The target is an XRE-family transcriptional regulator from Thermoanaerobacter, or possibly one domain of it. The site considered here is mostly helical, formed by a stretch near the N-terminus, a later helical stretch and a loop residue.

Target sequence: MDGFYSDLEAFGEELKNIRKSLGLSQSDVTEQVFISRDTLRKFENGKVIPKQETLDLLSHLYECKSIASSSHSQTRGTVPFI

Starting nanobody: QVQLVESGGGLVQPGRSLRLSCAASGYTFRILRMAWYRQAPGKQRELVASILSSGSTNYADSVKGRFTISRDNGKNTVYLQMNSLKPEDTAVYYCNVNFTDYWGQGTQVTVSS

In silico complex, binder last:
Amino acid sequence: MDGFYSDLEAFGEELKNIRKSLGLSQSDVTEQVFISRDTLRKFENGKVIPKQETLDLLSHLYECKSIASSSHSQTRGTVPFI
Amino acid sequence: QVQLVESGGGLVQPGRSLRLSCAASGYTFRILRMAWYRQAPGKQRELVASILSSGSTNYADSVKGRFTISRDNGKNTVYLQMNSLKPEDTAVYYCNVNFTDYWGQGTQVTVSS
Repeated sequence: MDGFYSDLEAFGEELKNIRKSLGLSQSDVTEQVFISRDTLRKFENGKVIPKQETLDLLSHLYECKSIASSSHSQTRGTVPFI
Repeated sequence: QVQLVESGGGLVQPGRSLRLSCAASGYTFRILRMAWYRQAPGKQRELVASILSSGSTNYADSVKGRFTISRDNGKNTVYLQMNSLKPEDTAVYYCNVNFTDYWGQGTQVTVSS
């Protein structure tokens, strides 16, 4: 694979796959995060690198949805279920 | 927010190997991408290798076949196995998470006779 260009495309695809694995449409995301659907599409297609603050907002949204979808796993861990 | 600690650098002779490690902390969400960059004096920081949470990898042409990036999903740790080192590999090596502008102190790799 070529350098930066293919790396960014793979990153965008991974971001898209996470959203889809949580059952979220692009509109579901843009209703919670101050970006347009076109901007989110560009992120997921590897056209634009999200700014740190935008990644933080997406991360928080996806974490909240992931925790809500986690049903009843027990862990030995230090990570609480919410 | 993110803390990155690189280690494993050193002074080695050409043809030798080193293994770099970088531990990332401060995450509440799955780390999508971990990567190694390097910066030689007077040059721009350049991508060396990247690895996604899926396991997919990408390498700079100058290191293909010599360097191997890997990650430990359970530890948020990325590794760079550097074989057949050349003087041209001399640089400070930095790890990076996602495409953020946060950079740690890096770890120096010096390849010299």

All structures and binding outcomes here are computed predictions, not measurements. Numbering runs sequentially along each chain rather than following an antibody scheme. Each mutant is made from the incumbent, the best design so far, and compared with it. The first incumbent is the starting nanobody, which has no reliably predicted pose.

## Mutant 1

Q: After changing the binder's CDR1 arginine 33 to phenylalanine, does binding go down?

A: Yes, predicted binding goes down. An aromatic ring replaces a flexible, positive side chain, but neither version docks reliably, so contacts cannot explain the loss.

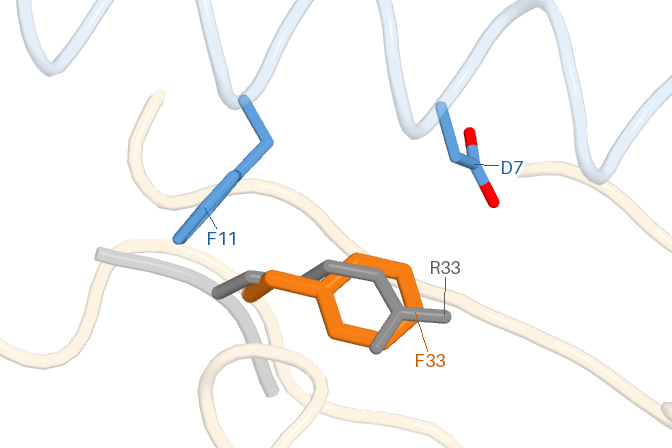
Arginine 33 to phenylalanine, with the old side chain gray, the new one orange, and target Asp7 and Phe11 blue. Here and below, any dashes link polar atoms that lie close in one sampled model; a bond that most other predictions lack is treated as absent in the text.

## Mutant 2

Q: Could changing the binder's CDR3 asparagine 98 to glutamate weaken the interaction?

A: Yes, it is predicted to weaken it. A neutral amide becomes a longer, negative side chain, with no dependable pose to show its surroundings. Asn98 stays.

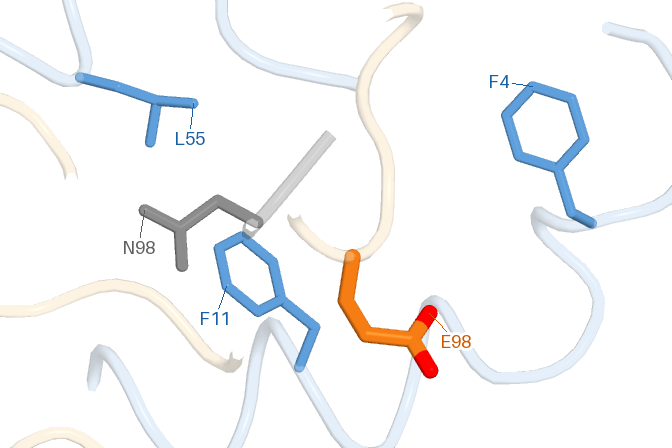
Asparagine 98 to glutamate, with target Phe4, Phe11 and Leu55.

## Mutant 3

Q: Would you expect the binder's arginine 33 to glutamate substitution to loosen its hold?

A: Yes, the modelled hold loosens. This reverses a CDR1 charge and leaves the docking uncertain, so no particular repulsion can be blamed.

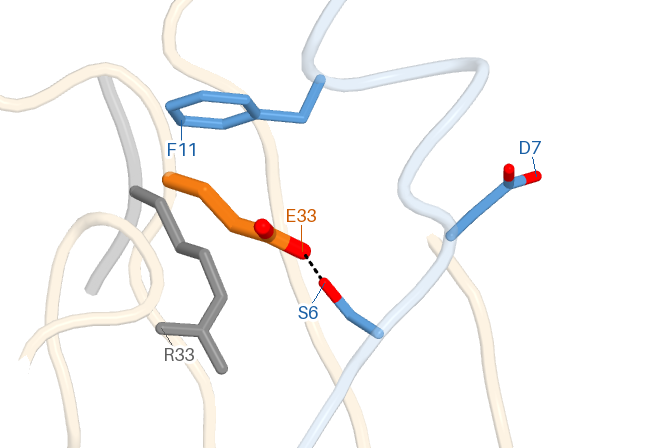
Arginine 33 to glutamate, with target Ser6, Asp7 and Phe11.

## Mutant 4

Q: If the incumbent acquires serine 53 to arginine in CDR2, which way does binding move?

A: Probably nowhere; the prediction stays about flat. The added length and positive charge bring no settled pose, and Ser53 stays.

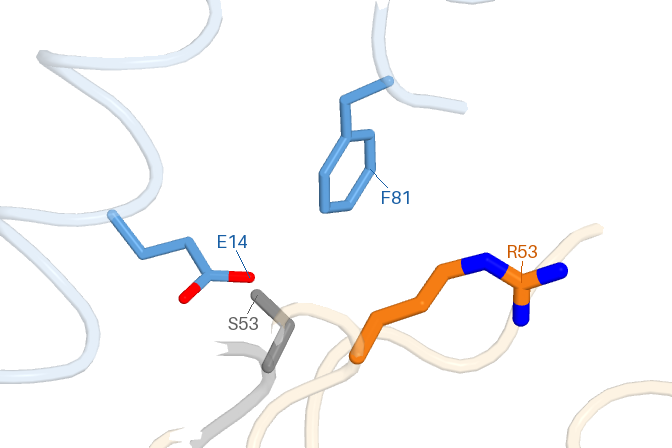
Serine 53 to arginine, with target Glu14 and Phe81.

## Mutant 5

Q: Is the binder's arginine 33 to glycine substitution deleterious to binding?

A: Yes, it is predicted to be deleterious. Glycine removes the side chain and allows more backbone flexibility, but with the pose unresolved, either could be responsible.

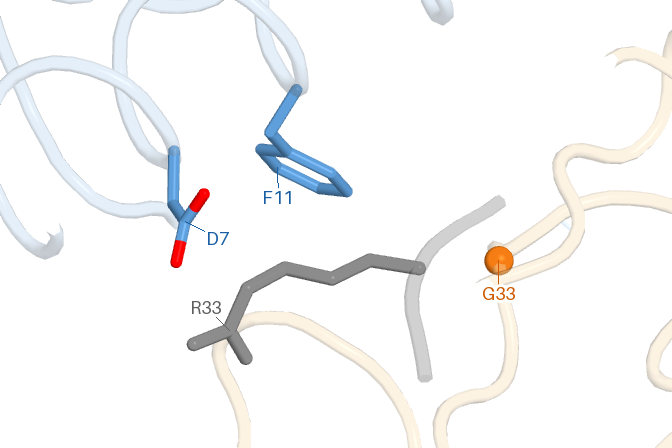
Arginine 33 to glycine, with target Asp7 and Phe11.

## Mutant 6

Q: Does changing the binder's arginine 33 to valine reduce how well it holds the target?

A: Yes, the computed hold is reduced. Valine is short, branched and nonpolar, and again there are no trustworthy contacts to interpret. Arg33 stays.

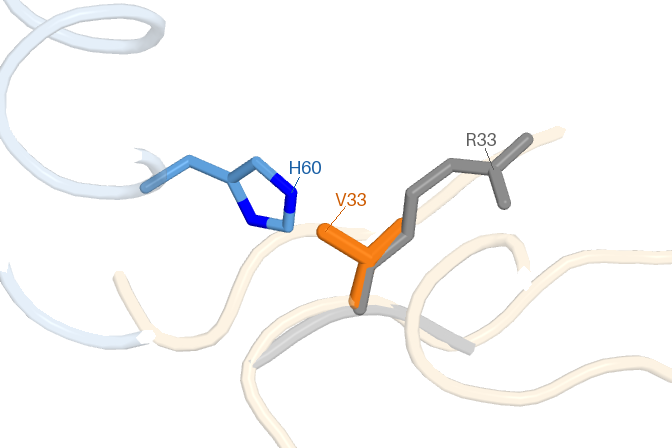
Arginine 33 to valine, with the old binder laid onto the new pose and target His60 drawn.

## Mutant 7

Q: After changing the binder's asparagine 98 to tryptophan, does binding go down?

A: No, predicted binding stays roughly level. A large aromatic surface in CDR3 leaves the docking as uncertain as before, and it is not kept.

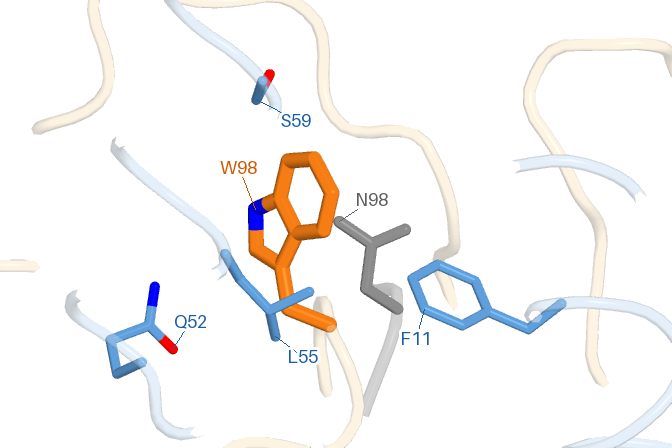
Asparagine 98 to tryptophan, with target Phe11, Gln52, Leu55 and Ser59.

## Mutant 8

Q: Could changing the binder's CDR2 asparagine 58 to lysine weaken the interaction?

A: Unlikely; it is expected to stay similar. Lysine offers a positive charge, but no reliable pose shows it finding a partner. The starting design remains the incumbent.

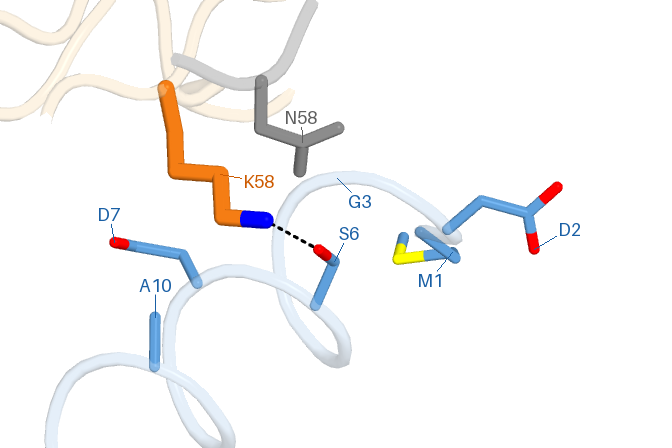
Asparagine 58 to lysine, with target residues including Asp2, Gly3, Ser6 and Asp7.

## Mutant 9

Q: Would you expect the binder's arginine 33 to tyrosine substitution to loosen its hold?

A: No, the predicted hold tightens, and this becomes the incumbent. A credible pose now emerges, in which Tyr33 lies against target Asp7 and hydrogen-bonds to it.

Phenylalanine offers the ring without the hydroxyl, and arginine can donate hydrogen bonds but has no ring. The likely advantage of tyrosine is that it presents a donor on a rigid, flat support, which glutamate, glycine and valine also cannot do.

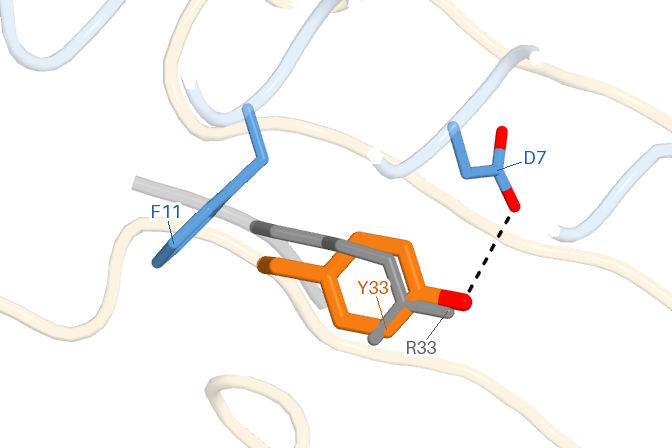
Arginine 33 to tyrosine, with target Asp7 and Phe11.

## Mutant 10

Q: If the incumbent acquires phenylalanine 29 to serine and tyrosine 33 to glutamate in CDR1, plus phenylalanine 99 to proline and aspartate 101 to serine in CDR3, which way does binding move?

A: Sharply downward in the prediction, and the pose becomes unreliable. In the incumbent, Phe29 touches target Ser59, Tyr33 bonds to Asp7, and Phe99 nestles among Phe4, Asp7, Leu8 and Phe11. The binder's Asp101 has no consistent partner. Removing these aromatic rings plausibly costs much of the packing, and Glu33 might repel target Asp7, but the effects cannot be separated. None is kept.

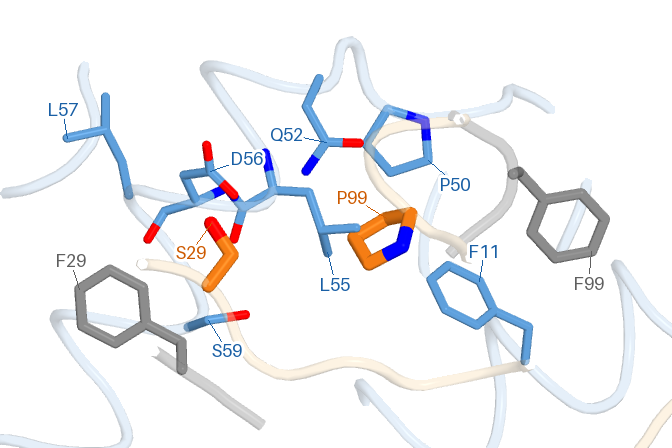
Phenylalanine 99 to proline and phenylalanine 29 to serine, with the mutant laid onto the earlier pose and target residues including Phe11, Leu55 and Ser59.

## Mutant 11

Q: Is it deleterious to combine the binder's threonine 28 to serine, phenylalanine 29 to arginine and leucine 32 to isoleucine in CDR1 with asparagine 58 to histidine in CDR2?

A: No; the set is predicted to be advantageous, and all four substitutions carry forward. Where Phe29 meets only target Ser59, Arg29 also reaches Asp56 and His60, hydrogen-bonding to the histidine. Ile32 keeps leucine's contact with target Phe11 but trades Leu15 and Ile18 for Glu14.

His58 retains the hydrogen bond to target Asp7 while losing the one to the Gly3 backbone. Position 28 makes no lasting contact either way, and the binder's unchanged Ser54 gains a hydrogen bond to target Glu14. Arginine seems well suited to its polar neighbors, but no single substitution can take the credit.

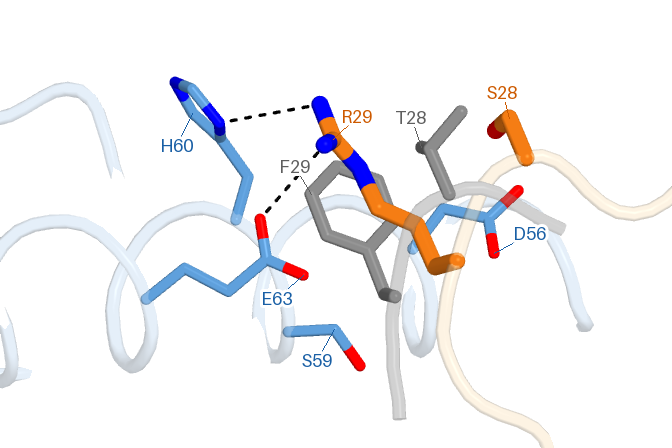
Phenylalanine 29 to arginine and threonine 28 to serine, with target Asp56, Ser59, His60 and Glu63.

## Mutant 12

Q: Do the binder's tyrosine 33 to arginine, serine 54 to isoleucine, asparagine 98 to serine and phenylalanine 99 to tyrosine together reduce its hold?

A: Yes, the predicted hold is greatly reduced, and no dependable pose remains. The incumbent's Tyr33 engages target Asp7 and Phe11, Ser54 hydrogen-bonds to Glu14, and Asn98 rests against Leu55. Its Phe99 occupies a largely hydrophobic patch that now includes target Ile49. Isoleucine lacks serine's hydroxyl, while Tyr99 may push a hydroxyl into greasy surroundings. Any of the changes could contribute, and all are dropped.

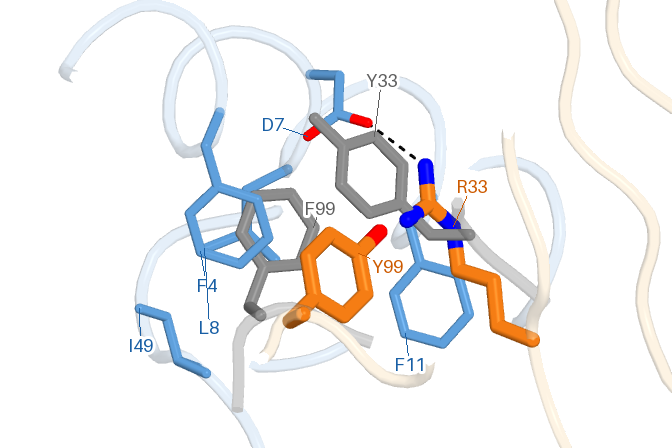
Phenylalanine 99 to tyrosine and tyrosine 33 to arginine, with target Phe4, Asp7, Leu8, Phe11 and Ile49.

## Mutant 13

Q: After changing the present incumbent's asparagine 98 to glutamate, does binding go down?

A: No, predicted binding rises greatly, giving a new incumbent. Glu98 keeps the contact with target Leu55 and adds a hydrogen bond to Gln52, probably through its longer reach. The binder's Arg29 also rearranges: it leaves target His60, hydrogen-bonds to Gln52, lies against Leu55 and forms a salt bridge with Asp56.

The same substitution is unfavorable in mutant 2. Its benefit apparently depends on the intervening changes, perhaps on Tyr33 settling the pose and Arg29 supplying a positive charge nearby.

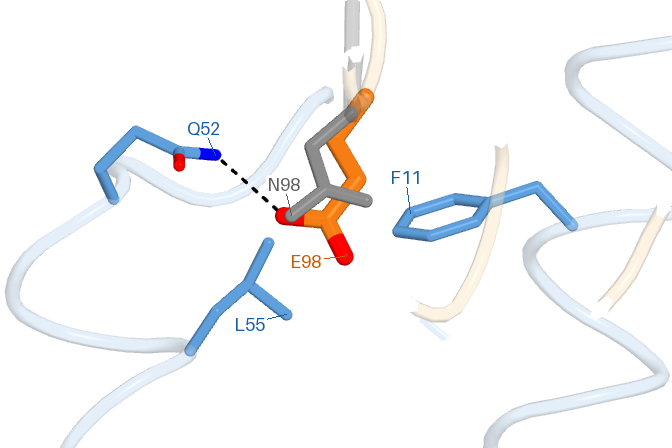
Asparagine 98 to glutamate, with target Phe11, Gln52 and Leu55.

## Mutant 14

Q: Could changing the binder's tyrosine 33 to leucine weaken the interaction?

A: Yes, it is predicted to weaken it greatly. Leu33 still touches target Phe11 but loses both the packing and the hydrogen bond with Asp7. CDR2 suffers too: Leu52 loses target Phe11, Ser53 loses its backbone hydrogen bond to Glu14, and His58 loses its bond to Asp7. Tyr33 therefore seems to help position the neighboring loop, and it stays.

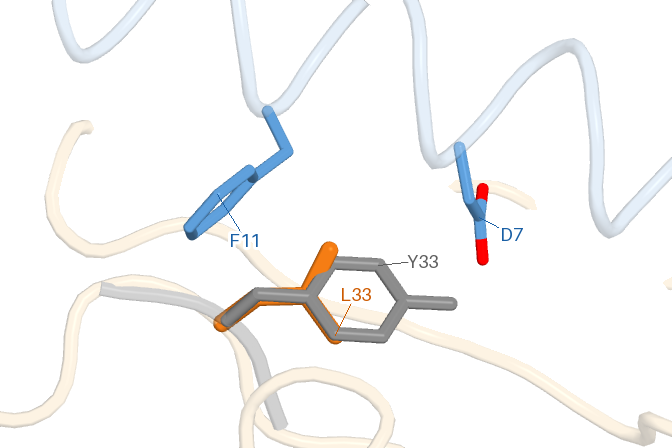
Tyrosine 33 to leucine, with target Asp7 and Phe11.

## Mutant 15

Q: Would you expect the binder's isoleucine 32 to valine, tyrosine 33 to asparagine, serine 50 to tyrosine and serine 53 to tyrosine together to loosen its hold?

A: Yes, the modelled hold loosens greatly, and the docking becomes uncertain. In the incumbent, Ile32 contacts target Phe11, Glu14 and Ile18, Tyr33 and Ser50 hydrogen-bond to Asp7, and Ser53 bonds to Glu14. The smaller CDR1 residues may leave gaps while the CDR2 tyrosines crowd a close polar fit, though the individual costs are unknown. The set is discarded.

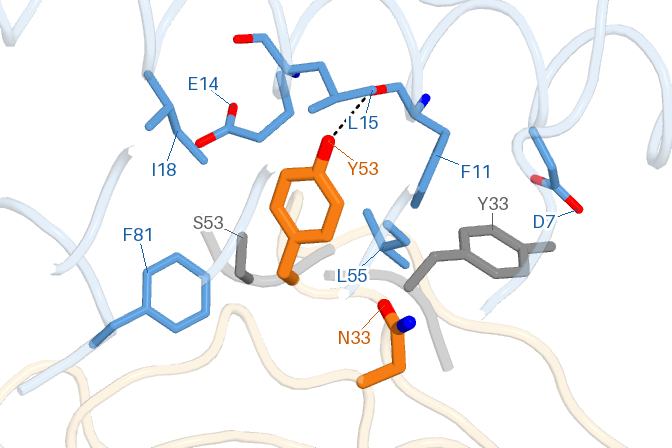
Serine 53 to tyrosine and tyrosine 33 to asparagine, with target residues including Asp7, Phe11, Glu14 and Ile18.

## Mutant 16

Q: If the incumbent acquires arginine 29 to valine, which way does binding move?

A: Steeply downward, by the prediction. Val29 touches target Ser59, His60 and Glu63, but cannot reproduce arginine's salt bridge with Asp56 or hydrogen bond to Gln52. The binder's Glu98 and Thr100 also lose target Gln52, and Ser53 loses its backbone bond to Glu14. Arginine's reach and charge appear to support a wider network, so Arg29 stays.

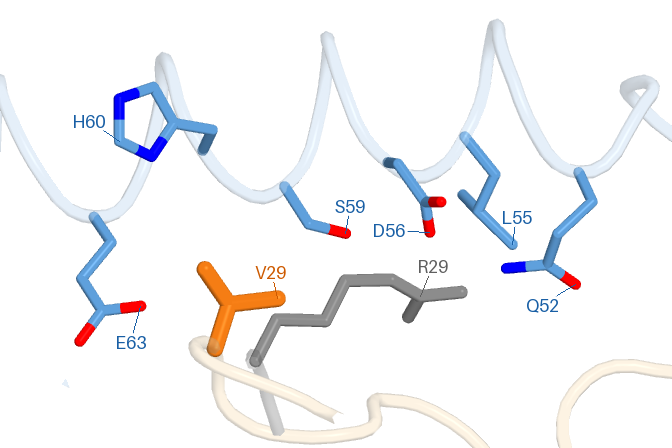
Arginine 29 to valine, with target Gln52, Leu55, Asp56, Ser59, His60 and Glu63.

## Mutant 17

Q: Is the binder's histidine 58 to asparagine substitution deleterious to binding?

A: No, it is predicted to be about neutral. Asn58 gives up histidine's packing against target Gly3 but preserves the hydrogen bond to Asp7, suggesting that the ring adds little. His58 is retained.

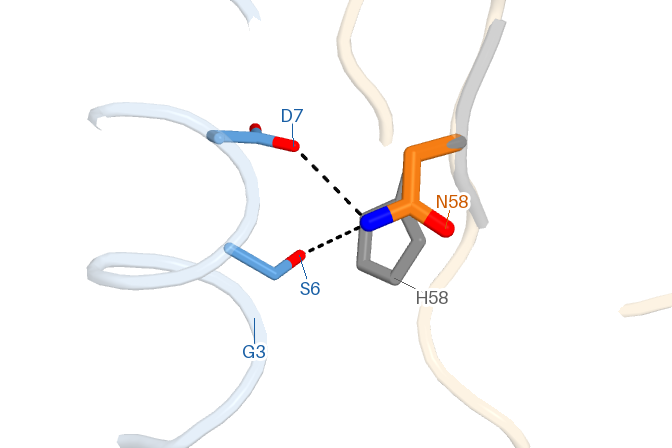
Histidine 58 to asparagine, with target Gly3, Ser6 and Asp7.

## What the predictions favor

The best design is mutant 13, with a confidently modelled interface and far better predicted binding than the start. It carries Ser28, Arg29, Ile32, Tyr33, His58 and Glu98.

Final sequence: QVQLVESGGGLVQPGRSLRLSCAASGYSRRIIYMAWYRQAPGKQRELVASILSSGSTHYADSVKGRFTISRDNGKNTVYLQMNSLKPEDTAVYYCNVEFTDYWGQGTQVTVSS

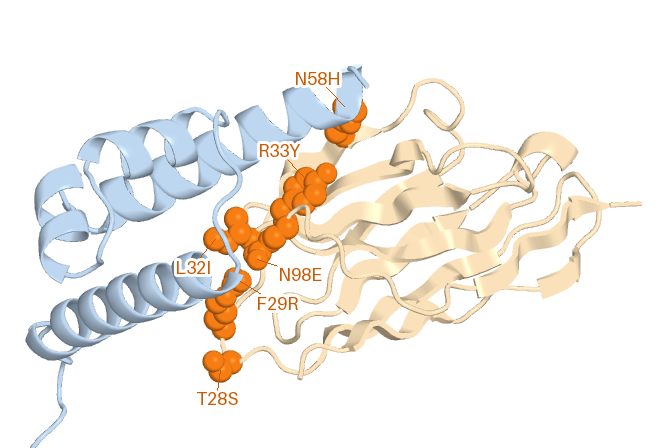
The whole final complex, with the target pale blue, the binder pale orange and side chains that differ from the start as orange spheres.

Along the target's N-terminal helix, the predictions favor hydrogen-bond donors beside hydrophobic packing. Target Asp7 pairs with the binder's Tyr33, Ser50 and His58. Tyrosine is the best residue tried at 33, whereas histidine and asparagine serve about equally at 58. Target Glu14 bonds to the small, polar Ser53 and Ser54. The binder's Phe99, Ile32 and Leu52 gather around target Phe11, with Phe99 also reaching Phe4, Leu8 and Ile49, although their individual contributions are untested.

Along the later helix, the predictions favor long, charged side chains. The binder's Arg29 pairs with target Asp56 and joins Tyr27, Glu98 and Thr100 around Gln52. Glu98 helps only once the rest of the interface is in place.

The predictions argue against replacing the binder's Tyr33 with a purely nonpolar residue or shortening Arg29 to valine. They also disfavor the tested combinations that disturb Tyr33 along with Phe99 or the CDR2 serines, each of which costs the binder a reliable pose.